Mutations in a nanobody designed against a nuclear transport factor 2 family protein

The target was a nuclear transport factor 2 family protein from Aestuariivirga sp., with the sequence: MGLDPVALVVSYHKALNRYDAEEVKRFFAPDARYLSPGVNGAIAGRDAIIAAFSAYFAEHPDQHAVDESIVALNPCAARSVWRLAATSTSTGEAYERRGTETVTFDESGLIVSVVVEDQ

The starting binder was this nanobody, numbered sequentially rather than by an antibody scheme: QVQLQESGGGLVQAGGSLRLSCTVSGRTSRNSAIGWFRQAAGKGREFVAAMTWRVGLPYHTDSVKGRFTISKDSAKNTMYLQMNSLKPEDTAVYYCAHDEDGVLLYLLSAYDNWGQGTQVTVSS

Backbone model:
């Protein structure tokens, strides 16, 4: 026991902003699930999730995300309200997105679930 | 390493305006942010506003929202805090600071380099 889900999400988001897929991989349990409005259904499994992140980093190479808040929902889960800015590689135009993200951890502190909702 | 220098403080009447500048030198990470904090006499430092350096995402504390605006001029390596509709409660030393990781922009402990501060005094 003794997880700090808020601190874990902060560390996870730092890795995402560094675009380091190998660092990001270390946060996920092997059977983790990733759900997002941009994906019909769920991405299942760590390897598939990291492949999706690698493709995403290649398509959005200048993205930076910040958290407006991160709150613990329970000892093993936290929810972020986030914003990001990026440039479309196809149009060259800047854009912003915002939404929420709920990250759930197993007892060892590995991510078992990420649920993203764009707003 | 990153160095920060504030300027633009001074004495102003309530309702007036000031623009603070924070000139940044040295190497910054692609993810870094510059934040403004203030410290009234006898109080701790409190967050005012911040912006991510590369992409320009702003964040303002609620009490200054609509009155203060953070902005940047990348060509001059300068972050600005435009302060309008100043109140006596805004009197403080204003510091700019650098956060290497740019994730939680309001978190005081995330900032690793600080300027010397500039005094803002708002008279009634």

All structures and effects described here came from comparing computed predictions, and none was measured.

The first candidate changed N to F at position 31, in the binder's CDR1, and was predicted to bind far worse. The asparagine had hydrogen-bonded to the backbone of target N17 and rested against that residue and target H64. Phenylalanine cannot make that bond and needs more room, either of which may have mattered, but the mutant could not be placed reliably on the target. The starting design remained the template.

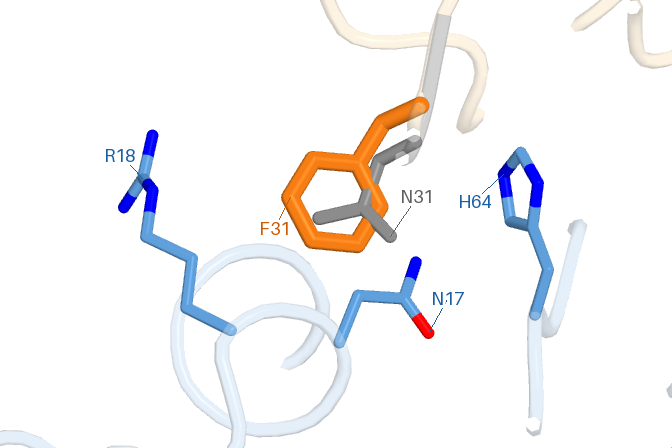
N to F at binder position 31, with the old side chain in gray, the new one in orange and target residues N17, R18 and H64 in blue. Only one of the repeated predictions is pictured each time, with dashes for its possible hydrogen bonds; the description keeps to bonds found in a majority of the models.

Combining R to N at position 30 with Y to N at position 59 was predicted to be harmful. Binder R30 had only grazed the target, whereas Y59, in CDR2, had lain against target E68 and hydrogen-bonded to its backbone. Loss of the tyrosine's reach was a plausible cause, although the mutations were not separated and no dependable arrangement of the complex emerged.

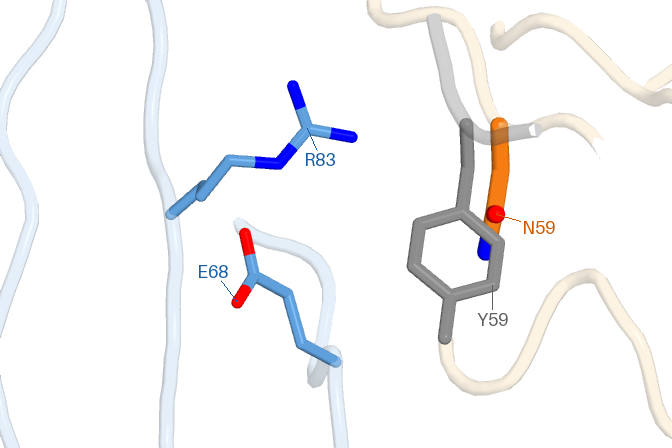
Y to N at binder position 59, with target E68 and R83.

A mutation of D to E at position 101, in CDR3, was predicted to be harmless, with no clear gain. The aspartate had formed salt bridges with K14 and R18 on a target helix. The longer glutamate kept the bridge to R18 and still touched K14, while binder Y106 gained contact with target E68. Either acid appeared to suit this basic patch, and the template was unchanged.

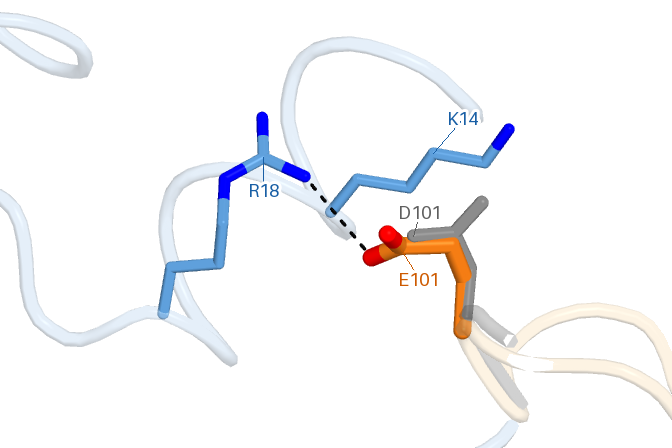
D to E at binder position 101, with target K14 and R18.

With L to H at position 104 and A to E at position 110, computed binding went up sharply. The leucine had sat against target V10, D67 and I70. Histidine gave up I70, kept the others and added a hydrogen bond to D67. At position 110, where alanine had made no lasting contact, glutamate formed a salt bridge with target K14. Each mutation thus gave a charged target residue a polar partner, though this comparison could not divide the credit. The candidate became the template.

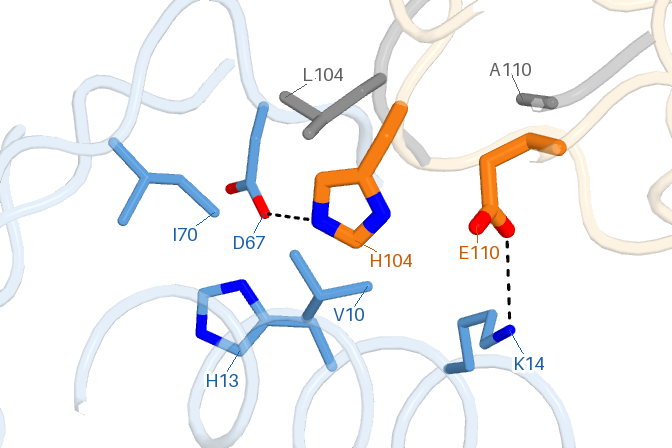
L to H at binder position 104 and A to E at position 110, with target V10, H13, K14, D67 and I70.

The next candidate carried Y to F at position 59 and E to V at position 110, and was a much poorer predicted binder. Phenylalanine still lay against target E68 but lacked the hydroxyl to bond with its backbone. Valine lost the salt bridge to target K14, which paired with binder D101 instead. That replacement apparently did not compensate, but either mutation could have driven the decline.

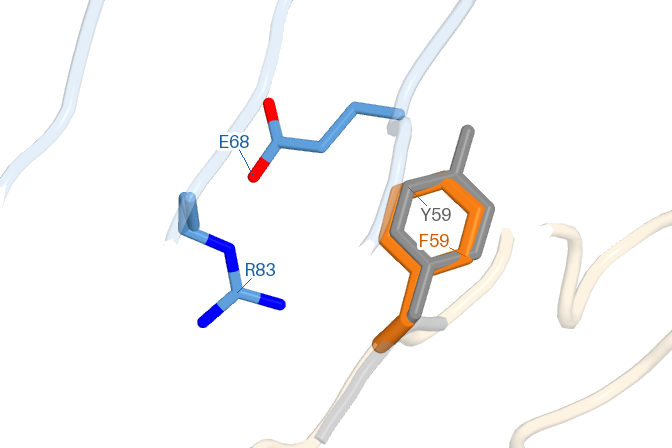
Y to F at binder position 59, with target E68 and R83.

Changing H to T at position 104 left computed binding about level. Threonine touched target I70 in place of V10 and D67, and the hydrogen bond to D67 disappeared. Contacts also shifted elsewhere, with binder L57 reaching target R83 and E96. The histidine's bond therefore seemed dispensable, at least when a small polar residue took its place. The template kept H104.

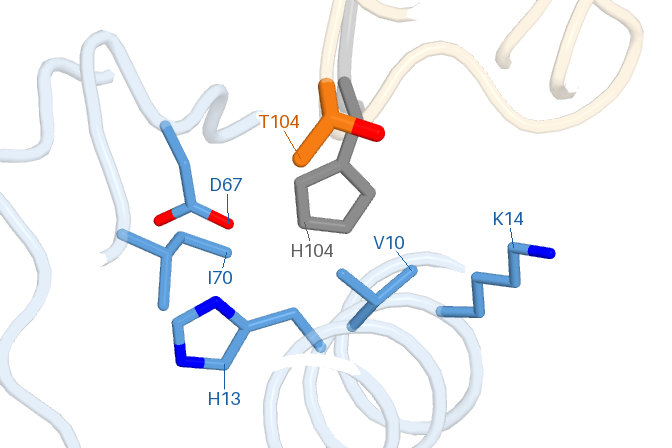
H to T at binder position 104, with target V10, H13, K14, D67 and I70.

Mutating V to T at position 103 was predicted to be helpful. The valine had touched target K14 and N17, and its backbone had hydrogen-bonded to that of target D67. Threonine preserved the backbone pairing, lay against target H13 and K14, and added a hydrogen bond to N17. Because the two side chains have nearly the same shape, the gain probably came from offering a hydroxyl to a polar neighbor. T103 entered the template.

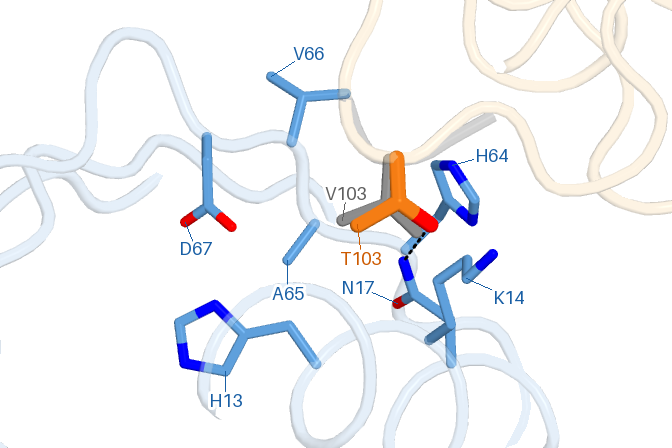
V to T at binder position 103, with target H13, K14, N17 and H64 through D67.

A candidate with P to S at position 58 and Y to I at position 59 was predicted to bind better. Serine retained the proline's backbone hydrogen bond to target R83. Isoleucine stayed against target E68 without the tyrosine's hydrogen bond. Nearby, binder R54 gained close contact with target D62, and binder L57 with target R83. The pair may have let CDR2 settle more closely onto the target, and both mutations were carried forward.

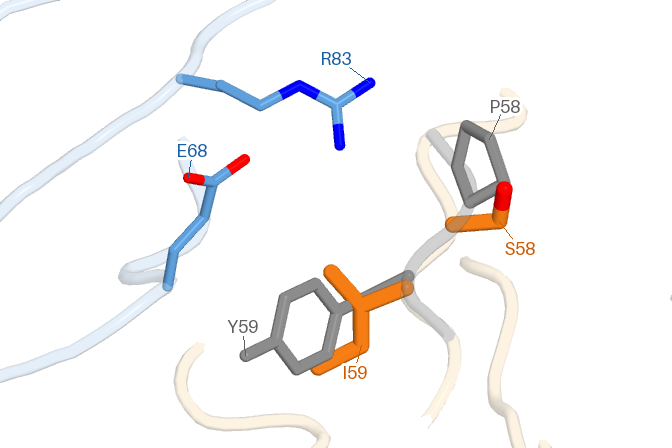
P to S at binder position 58 and Y to I at position 59, with target E68 and R83.

The reversion of H to L at position 104 was predicted to be very harmful. Leucine touched target V10 and I70 but lost all contact with D67, and nothing else shifted. This isolated a strong preference for histidine over leucine. Since threonine had been tolerated in an earlier template without bonding to D67, the missing bond was an incomplete explanation. More likely, the site beside this acidic residue favored a polar side chain over a purely hydrophobic one.

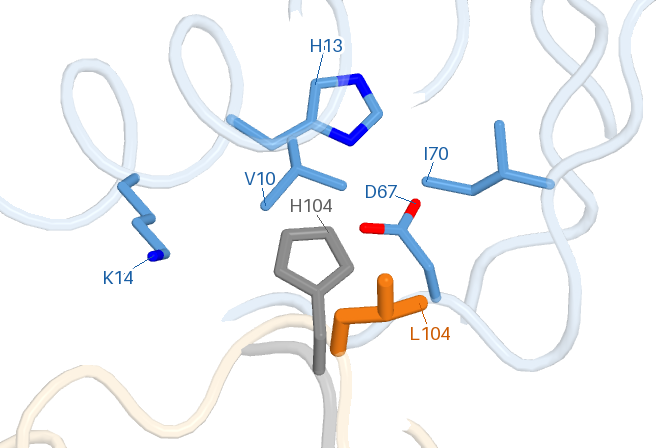
H to L at binder position 104, with target V10, H13, K14, D67 and I70.

When R to H at position 54 was paired with G to T at position 102, computed binding went down. The arginine had touched target D62 and hydrogen-bonded to its backbone, whereas histidine made no consistent contact. Threonine kept the glycine's backbone bond to target H64 and added hydrogen bonds to H64 and N17, but binder D101 and T103 no longer rested against target K14. The new bonds apparently did not repay these losses.

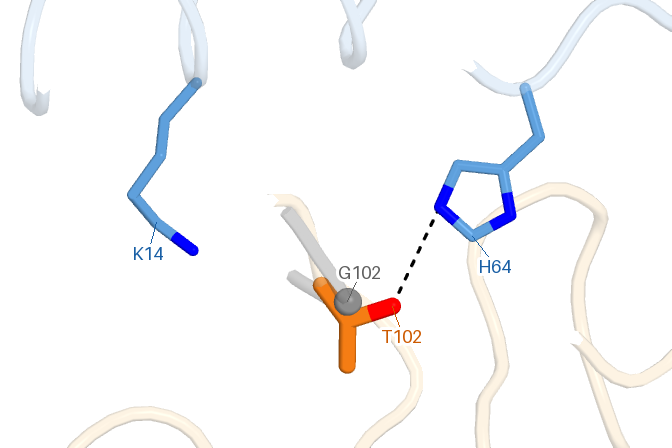
G to T at binder position 102, with target K14 and H64.

Mutations of T to S at position 52 and Y to R at position 106 gave a poorer predicted binder. Position 52 only brushed the target with either residue. The tyrosine, however, had lain along target E68 and S69, and arginine replaced that contact with a hydrogen bond to the E68 backbone. A broad ring may have suited this strand better than a flexible charged chain, although the serine could also have contributed.

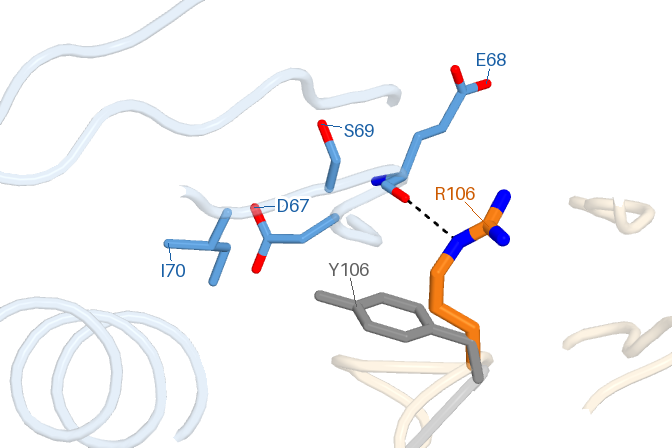
Y to R at binder position 106, with target D67, E68, S69 and I70.

Another candidate joined L to I at position 105 with E to F at position 110, and was predicted to bind much worse. Isoleucine touched target V66 as leucine had. Phenylalanine lay against target V10 and K14 but could not keep the salt bridge, and binder T103 lost its contact with K14. Both candidates that removed E110 had now fared very poorly, suggesting that its charge mattered, though each carried a second mutation.

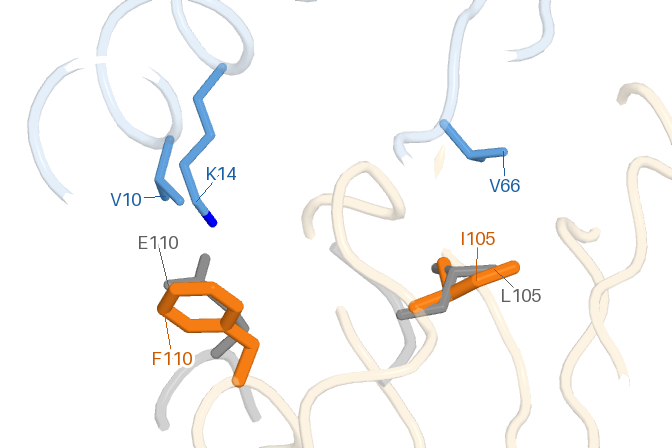
L to I at binder position 105 and E to F at position 110, with target V10, K14 and V66.

Together, T to V at position 103 and Y to S at position 106 were predicted to be harmful. Valine lost the hydrogen bond to target N17, and the small serine scarcely reached target E68. Binder H104 also lost its hold on target D67 and touched I70 instead. The result agreed with the earlier preference for threonine at position 103, but the missing ring may have shared the blame.

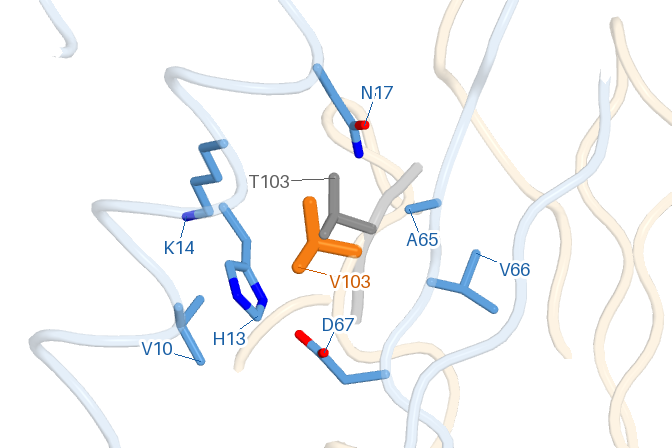
T to V at binder position 103, with target V10, H13, K14, N17 and A65 through D67.

With V to R at position 55 and L to Y at position 57, computed binding went down steeply. The original aliphatic pair had covered target H64, V66, R83, L84 and A85. Arginine made a salt bridge to target D62 and tyrosine a hydrogen bond to target E68, but the pair no longer touched H64 or L84. Hydrogen bonds from binder N31 to target N17 and from binder S58 to target R83 also vanished. The larger side chains probably disturbed how the loops sat on the target.

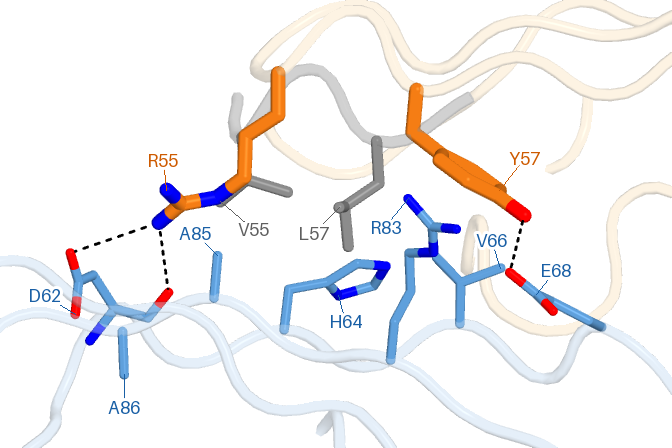
V to R at binder position 55 and L to Y at position 57, with target D62, H64, V66, E68, R83 and A85.

A lone mutation of R to S at position 54 produced a poorer predicted binder. The arginine had reached D62 in a target loop and bonded to its backbone, while serine made only glancing contact with target H64. As with the earlier histidine, the shorter side chain seemed unable to span the gap.

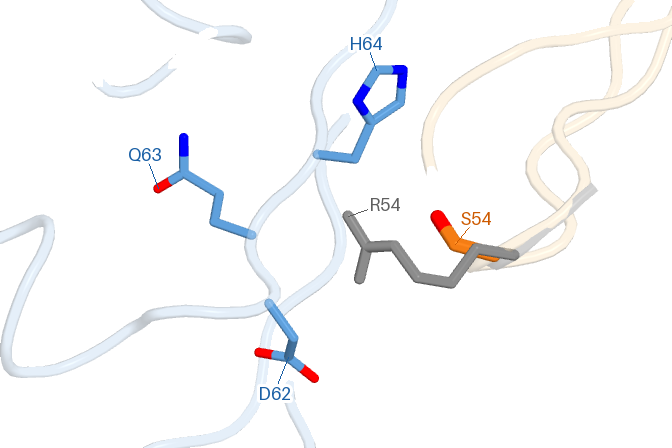
R to S at binder position 54, with target D62, Q63 and H64.

Introducing D to E at position 101 alongside G to E at position 102 was predicted to be severely harmful. The aspartate had paired with target R18, and the glycine backbone had bonded to target H64. No trustworthy placement of the mutant was obtained, so its contacts offered no explanation. Glutamate at position 101 had been tolerated in the starting design, which cast suspicion on position 102, where a long charged side chain may not have fitted.

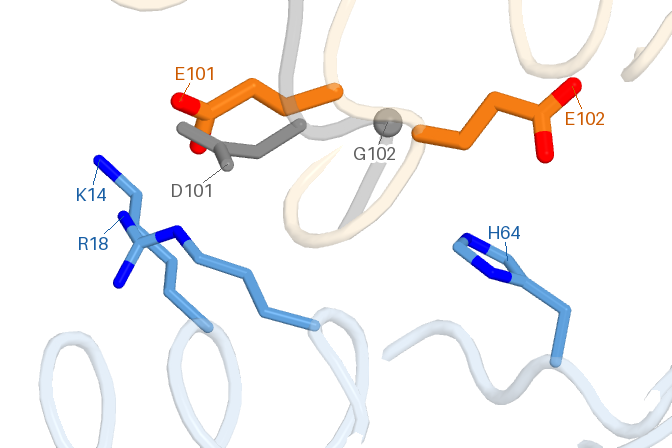
D to E at binder position 101 and G to E at position 102, with target K14, R18 and H64.

The candidate with Y to L at position 106 was predicted to bind worse. The tyrosine had rested on target E68 and S69, whereas leucine merely skimmed D67 and E68. Hydrophobicity alone thus appeared insufficient. Together with the arginine and serine variants, this suggested that the strand favored the reach and flat face of tyrosine.

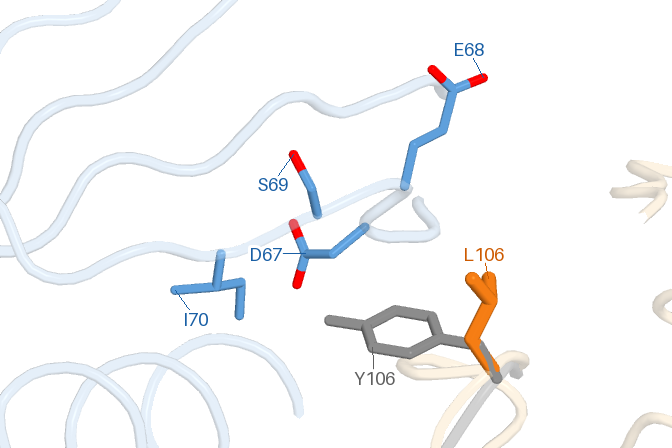
Y to L at binder position 106, with target D67, E68, S69 and I70.

The best design overall was the template carrying P to S at position 58, Y to I at position 59, V to T at position 103, L to H at position 104 and A to E at position 110. It was a far better predicted binder than the starting nanobody, and its interface was modelled with confidence. Its sequence was: QVQLQESGGGLVQAGGSLRLSCTVSGRTSRNSAIGWFRQAAGKGREFVAAMTWRVGLSIHTDSVKGRFTISKDSAKNTMYLQMNSLKPEDTAVYYCAHDEDGTHLYLLSEYDNWGQGTQVTVSS

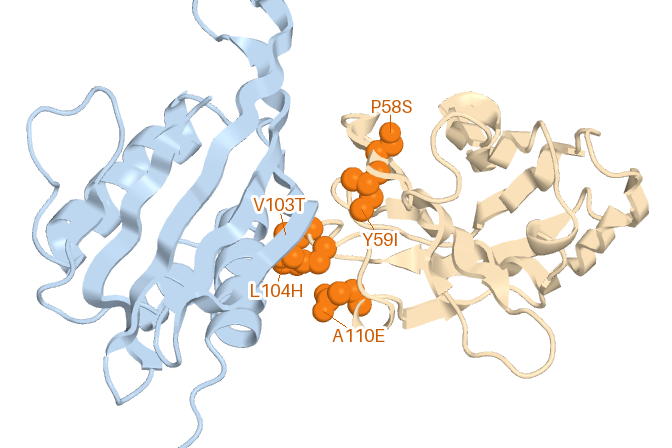
The whole final complex, with the target in pale blue, the binder in pale orange and the side chains that differ from the start as orange spheres.

Against this target, the predictions favored a CDR3 that supplied polar partners to the helix and the adjacent strand. Acidic residues at binder positions 101 and 110 met target R18 and K14. Threonine at 103 bonded to target N17 while its backbone paired with D67, and histidine at 104 did much better than leucine, with threonine a comparable alternative. The gains at 103 and 104 were the best supported, since single mutations isolated them. Around these, the favored binder kept glycine at 102, leucine at 105 against target V66, and tyrosine at 106 along target E68 and S69.

In the other binder loops, the predictions favored asparagine at 31, a long arginine at 54 to reach target D62, and aliphatic residues at 55 and 57 over the target's strands. Serine at 58 and isoleucine at 59 were supported only as a pair. The changes to avoid, several of them seen only in combination, were added bulk at 31, 55, 57 or 102, shorter side chains at 54 or 106, and hydrophobic replacements at 103, 104 or 110. New hydrogen bonds or salt bridges did not by themselves ensure better predicted binding when established contacts were lost around them.